Side-chain replacements in a nanobody against a Desulfoluna receiver domain

The starting design was a nanobody modelled against a mostly helical patch of a response regulator receiver domain-containing protein from Desulfoluna. Nothing here was measured, and every structure and outcome is a prediction.

Target sequence: MVSLLVIDDDEALLNLYRLMLKRQGYRVHTAASGETGIRMFENGDYALVITDLVMGGMSGNGVAEYIRRSEKGVIPIIGVSGTPWQADARHFDAVMEKPVSMKDLVSSIRLLVGPPLEGEVAQRSGGVLRS

Starting nanobody: QVQLQESGGGLVQAGGSLRLSCAASGSISSSDAMGWYRQAPGKQREFVAISYLGDTDYAGSVKGRFTISRDNAKNTVYLQMNSLEPEDTAVYYCNVYDGTQFYWGQGTQVTVSA

Here is the predicted structure of the unmutated complex.
Amino acid sequence: MVSLLVIDDDEALLNLYRLMLKRQGYRVHTAASGETGIRMFENGDYALVITDLVMGGMSGNGVAEYIRRSEKGVIPIIGVSGTPWQADARHFDAVMEKPVSMKDLVSSIRLLVGPPLEGEVAQRSGGVLRS
Amino acid sequence: QVQLQESGGGLVQAGGSLRLSCAASGSISSSDAMGWYRQAPGKQREFVAISYLGDTDYAGSVKGRFTISRDNAKNTVYLQMNSLEPEDTAVYYCNVYDGTQFYWGQGTQVTVSA
């Protein structure tokens, strides 16, 4: 089961991300601030982090820089912003412009960490896969 | 543009039930996400429930007591609230996410007396 960490200070978006990504087969954890996100990152194992760039308190650039300097620094990071040009590109594997298409977000996650479930692999290949 | 209007709030005694409605001015697609949030005096707005493509999720404090549902033919989303507690007192807001942005209602007051 692929675990994701989603960091955004917009609670409505966090709840939507959790429900939609869970439907895709991911295990989803959410944080409403950069600081909480960092604490969860340190205390959990995640395959990918999604973070908003502009947040009250620690920014998404700050979150990404912290993760890159950690022992788990190779974990893929997707940044989300209404101002994607403000992302420090050194720290992100992808940056998406708000408003975020949920279809595009799922596609980016799949590209970075692969499919979450056997059914997704079968859809992608168009053939039969042995499990 | 979607405009949302909540109704069905009011005063109820602890242990009672209320059903909130949220009427939309336009068609609600089965692919739209719909949710309920609440804000008590002096507190930040908090998540209550969300519905997306037949899946639902709830805040831990309301799980098992509240149920979100929708009637697309009536462009309406509902929140059935059972076993109400004084801590459920708040203004309740609905929202709809259309794939690009959220639309919010004006809110309806729910007051639960001991």

Numbering runs sequentially along each chain, without an antibody scheme. In the binder's CDR2, I50 and Y52 covered the target's hydrophobic L16, L19 and M20, while D55 and D57 formed salt bridges with target R23 and R18. CDR3 reached target A12, L13, L16 and the loop around P99. Framework Y37 and F47 lay against target E11 and its neighbours.

In round 1, Y to V at position 97 was a large setback for predicted binding. This CDR3 tyrosine had rested against target L16 and M102 and hydrogen-bonded to the backbone of V100. The variant could not be placed reliably, leaving the cause uncertain, though branched valine may have suited the loop poorly.

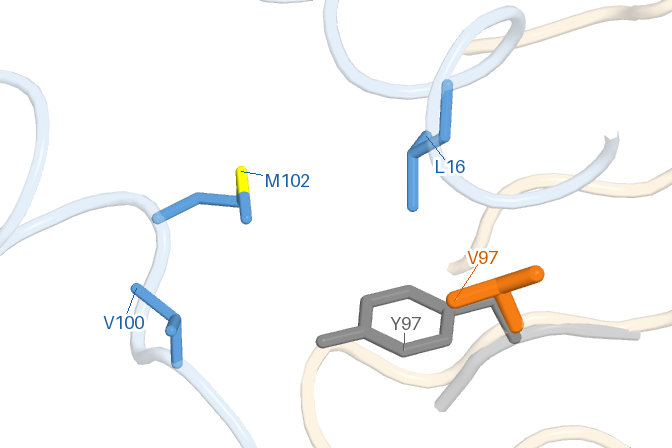
Y to V at 97 beside target L16, V100 and M102, with the old side chain gray, the new one orange and target residues blue. Here and below, any dashes link polar atoms that lie close in one sampled model; a bond that most other predictions lack is treated as absent in the text.

Round 2 set S to T at position 51 plus D to W at position 57 against the starting design, and predicted binding was far weaker. In CDR2, S51 had only grazed target L19, while D57 had paired with R18. Trading that charge for a bulky ring may have hurt, but neither replacement was tested alone.

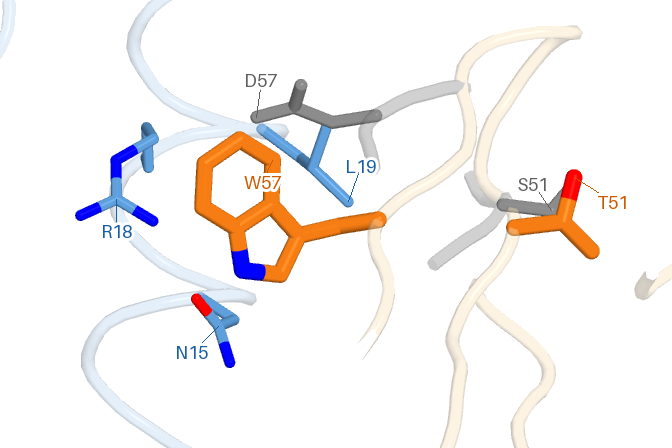
S to T at 51 and D to W at 57, with target N15, R18 and L19.

Here's what L to S at position 53 and F to L at position 102 did in round 3: they lowered predicted affinity. L53 in CDR2 had leaned on target R23 and hydrogen-bonded to it through the backbone, and F102 in CDR3 had covered target A12, L13 and L16. Both replacements removed hydrophobic surface, so either could have been responsible.

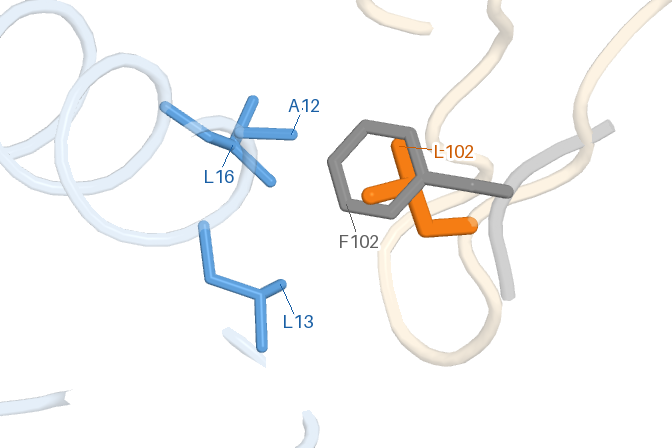
F to L at 102, with target A12, L13 and L16.

According to the prediction, round 4's variant, N to V at position 95, bound worse than the starting design. This CDR3 asparagine had merely brushed target A12, so its contacts did not explain the loss.

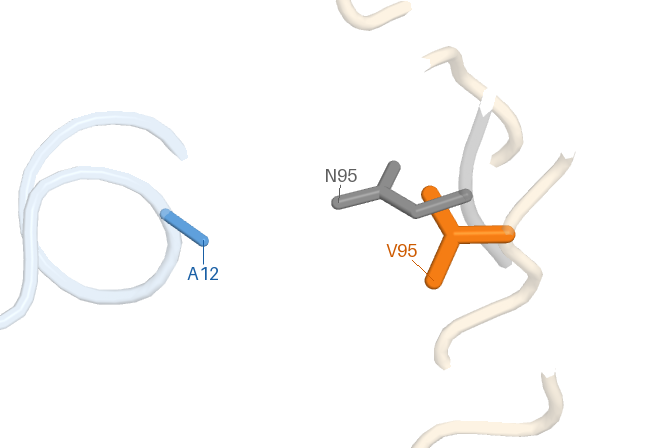
N to V at 95, with target A12.

Round 5, Y to L at position 52, roughly matched the starting design in predicted binding and was not kept. Leucine preserved the tyrosine's packing against target L19 and M20 and also reached R23, suggesting that a sizeable aliphatic side chain could stand in for the ring.

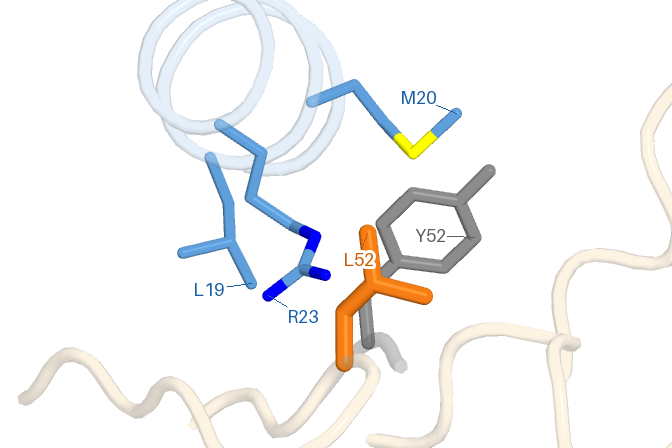
Y to L at 52, with target L19, M20 and R23.

In round 6, Y to L at position 52 with L to P at position 53 was predicted to weaken binding. Since the first had been neutral alone, proline was the likelier cause. It restricts the backbone and lacks an amide hydrogen, which may have disturbed CDR2 beside target R23.

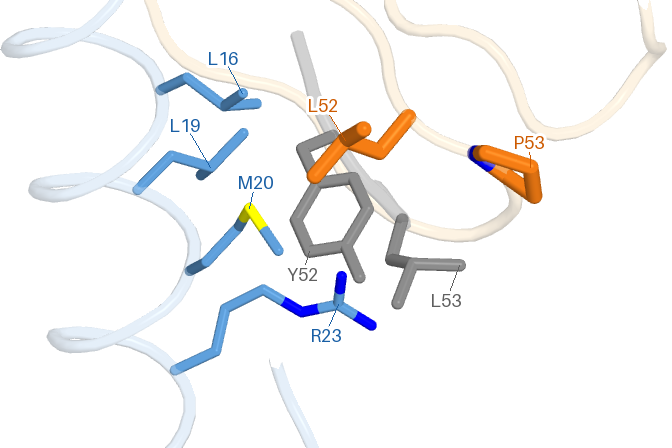
Y to L at 52 and L to P at 53, with target L16, L19, M20 and R23.

Introduced together in round 7, L to M at position 53 and Y to L at position 97 were a major setback for predicted binding. The old residues had touched target R23 and the L16 and M102 patch, respectively. Keeping both positions hydrophobic was not enough, and without a dependable pose the cause stayed open.

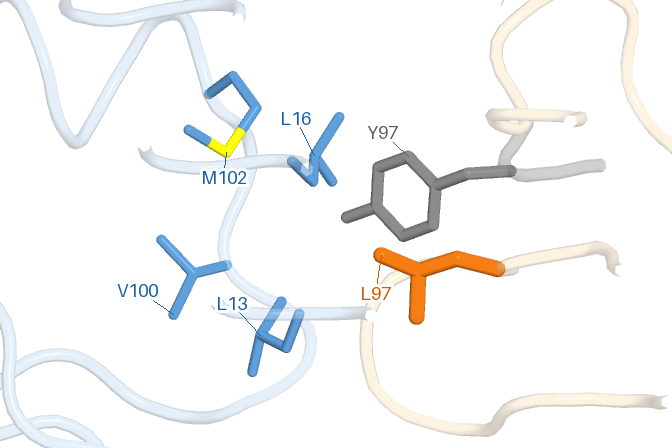
Y to L at 97, with target L13, L16, V100 and M102.

Round 8 compared I to L at position 50 with the starting design, and predicted binding was stronger. Leucine kept the contacts with target L16 and L19 and added N15, perhaps because branching farther from the backbone fitted the helix better. Elsewhere, binder Y97 gained target L13, and binder F47 lost its backbone hydrogen bond to E11. This became the best design so far.

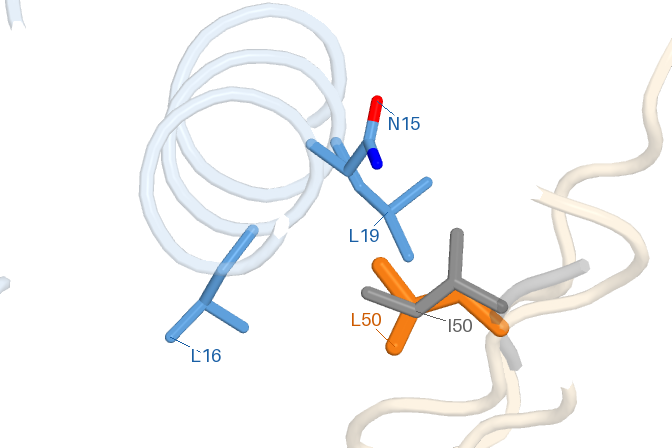
I to L at 50, with target N15, L16 and L19.

In round 9, S to D at position 31 and Y to G at position 97 raised predicted affinity, and both were carried forward. Position 31, in CDR1, had no lasting target contact before or after, and glycine gave up the tyrosine's packing on target L13 and L16. The gains lay elsewhere: binder R45 formed a salt bridge with target E11, binder Y37 packed against that glutamate, and binder D55 met target L19, although binder W104 left target A12. Glycine may have let the nanobody settle differently, but its contribution was not isolated.

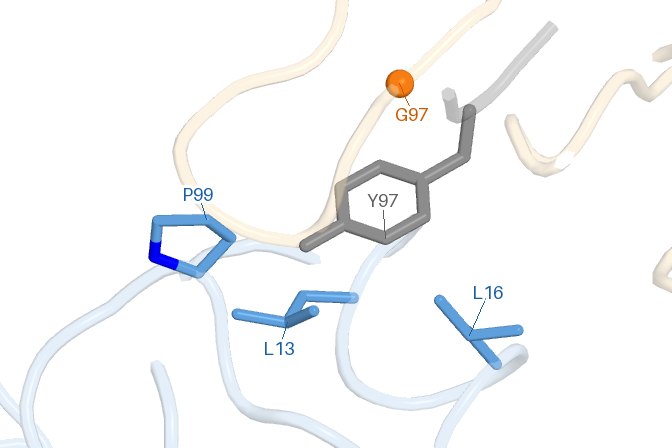
Y to G at 97, with target L13, L16 and P99.

Round 10's variant, L to E at position 50 with F to Y at position 102, was predicted to bind far worse than the best design so far. Binder L50 had sat against target N15, L16 and L19, and binder F102 against A12 and L13. Burying a charge or hydroxyl without a partner is costly, so either could have suited this largely nonpolar surface poorly.

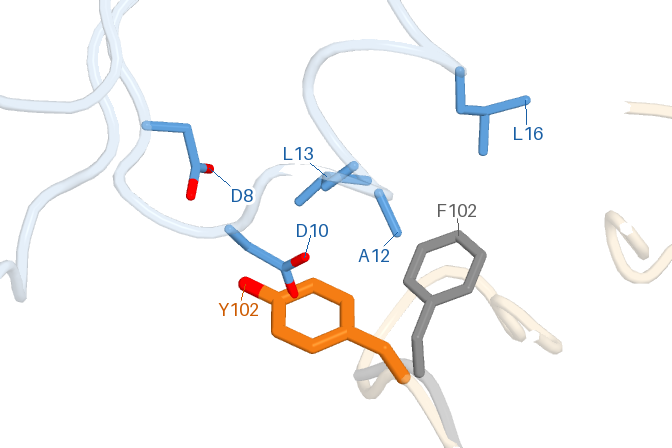
F to Y at 102, laid onto the earlier design's pose, with target D8, D10, A12, L13 and L16.

In round 11, L to S at position 53 fell far short of the best design so far in computed binding. By then the leucine had no persistent target contact, so lost contacts could not explain the result. It may have helped hold CDR2 in shape.

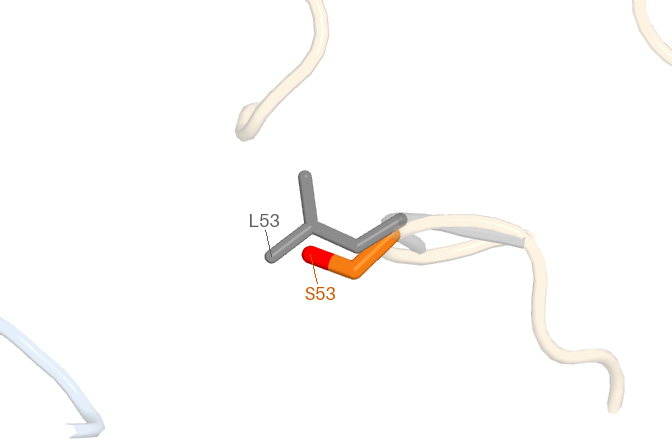
L to S at 53, laid onto the earlier design's pose, with no target residue near enough to draw.

In round 12, T to S at position 56 and D to S at position 57 were predicted to weaken binding sharply. Binder T56 had skimmed target L19, and D57 by now packed against it. The smaller serines may have loosened this stretch of CDR2, though no trustworthy pose emerged to confirm that.

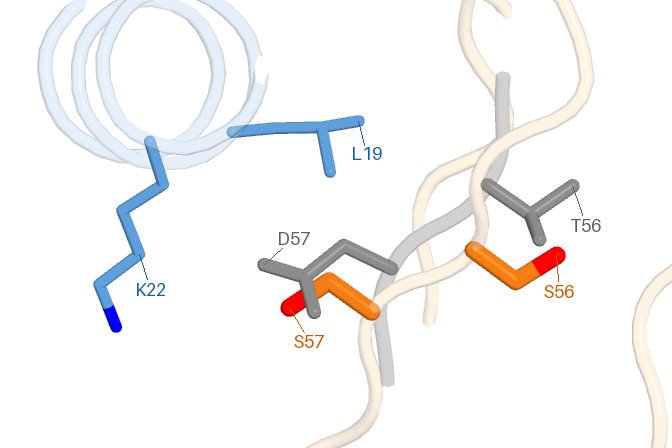
T to S at 56 and D to S at 57, with target L19 and K22.

Introduced in round 13, G to S at position 99 and T to K at position 100 improved predicted binding, and both were kept. The old CDR3 residues had made only glancing contacts around target K98 and P99. Serine now packed against target L13 and hydrogen-bonded to the backbone of V100, while lysine lay against target P99. This closer fit to the target's loop plausibly outweighed binder L50 losing touch with L16, though neither replacement could be credited alone.

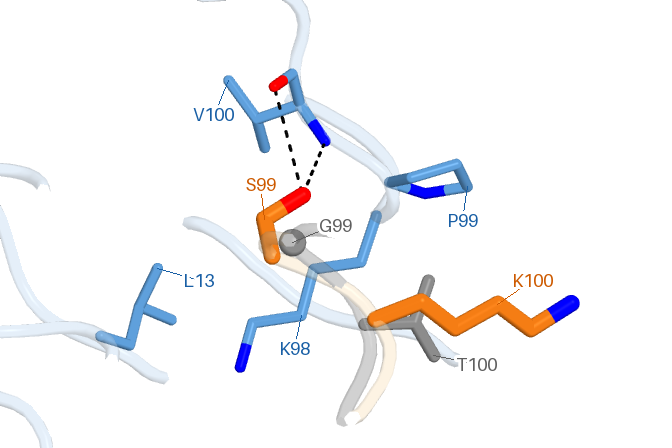
G to S at 99 and T to K at 100, with target L13, K98, P99 and V100.

Round 14 set Y to V at position 52 against the best design so far, and modelled binding was weaker. Tyrosine had spanned target L16, M20 and M102, whereas valine lost M102, even as binder D57 gained contact with L19. Given leucine's earlier neutral result, valine was probably too short.

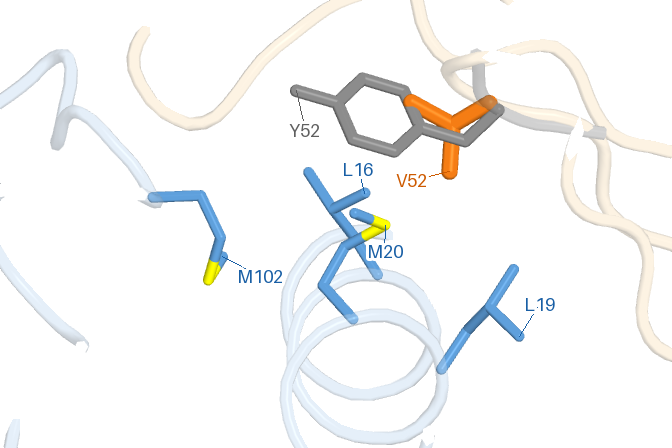
Y to V at 52, with target L16, L19, M20 and M102.

Here's what L to E at position 50 and D to Q at position 55 did in round 15: they greatly lowered predicted affinity. Binder L50 had packed against target N15 and L19, and binder D55 had touched L19 and paired with R23. Adding charge beside a hydrophobic patch and removing it from a salt bridge were both plausible causes.

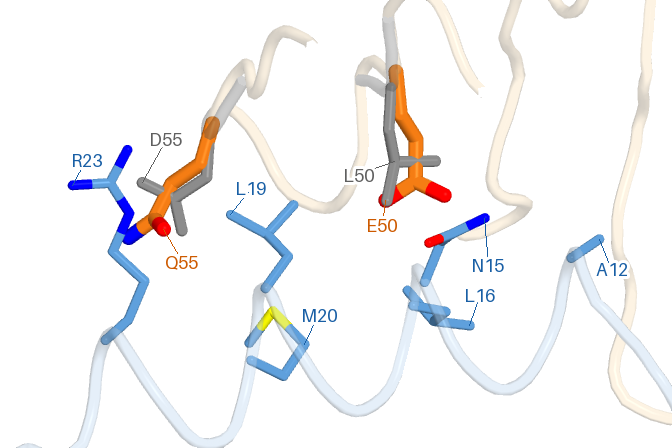
L to E at 50 and D to Q at 55, laid onto the earlier design's pose, with target residues including N15, L16, L19 and R23.

According to the prediction, round 16's variant, S to D at position 99 with Q to N at position 101, bound far worse than the best design so far. Binder S99 had touched target L13 and bonded to the V100 backbone, while Q101 had no stable contact. Aspartate may have been too large or charged for that spot, although an effect of position 101 on CDR3 could not be excluded.

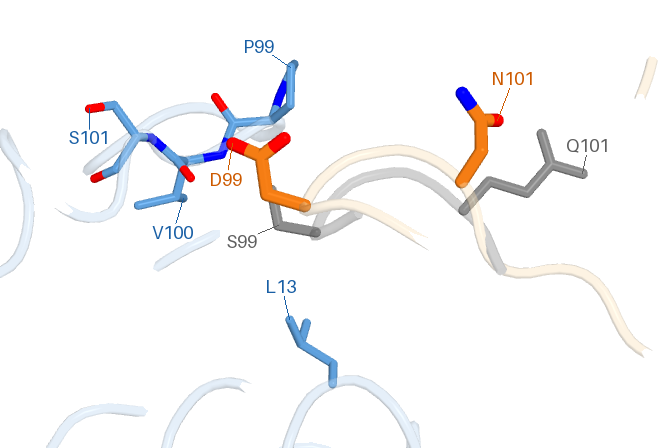
S to D at 99 and Q to N at 101, laid onto the earlier design's pose, with target L13, P99, V100 and S101.

The best design overall came from round 13 and carried the new residues D31, L50, G97, S99 and K100. It was predicted to bind far better than the start, with moderate confidence in its interface.

Final nanobody: QVQLQESGGGLVQAGGSLRLSCAASGSISSDDAMGWYRQAPGKQREFVALSYLGDTDYAGSVKGRFTISRDNAKNTVYLQMNSLEPEDTAVYYCNVGDSKQFYWGQGTQVTVSA

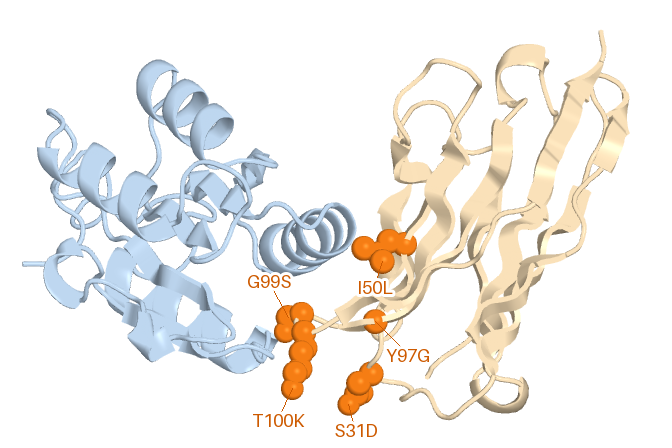
The final complex, with the target pale blue, the binder pale orange and side chains that differ from the start as orange spheres.

For this target, the predictions favored hydrophobic cover of the helix from A12 to M20, supplied by binder leucine at 50, a large side chain such as tyrosine at 52, phenylalanine at 102 and alanine at 33. Around that patch they favored polar partners: binder R45 for target E11, Y37 for N15 and D55 for R23. In CDR3, they favored serine at 99 with lysine at 100 against the target's loop, and glycine at 97, tested only alongside D31. They argued against valine at binder 52, 95 or 97 and serine or proline at 53. Glutamate at 50, aspartate at 99 and loss of aspartate at 55 or 57 also looked worth avoiding, though that evidence came only from paired replacements.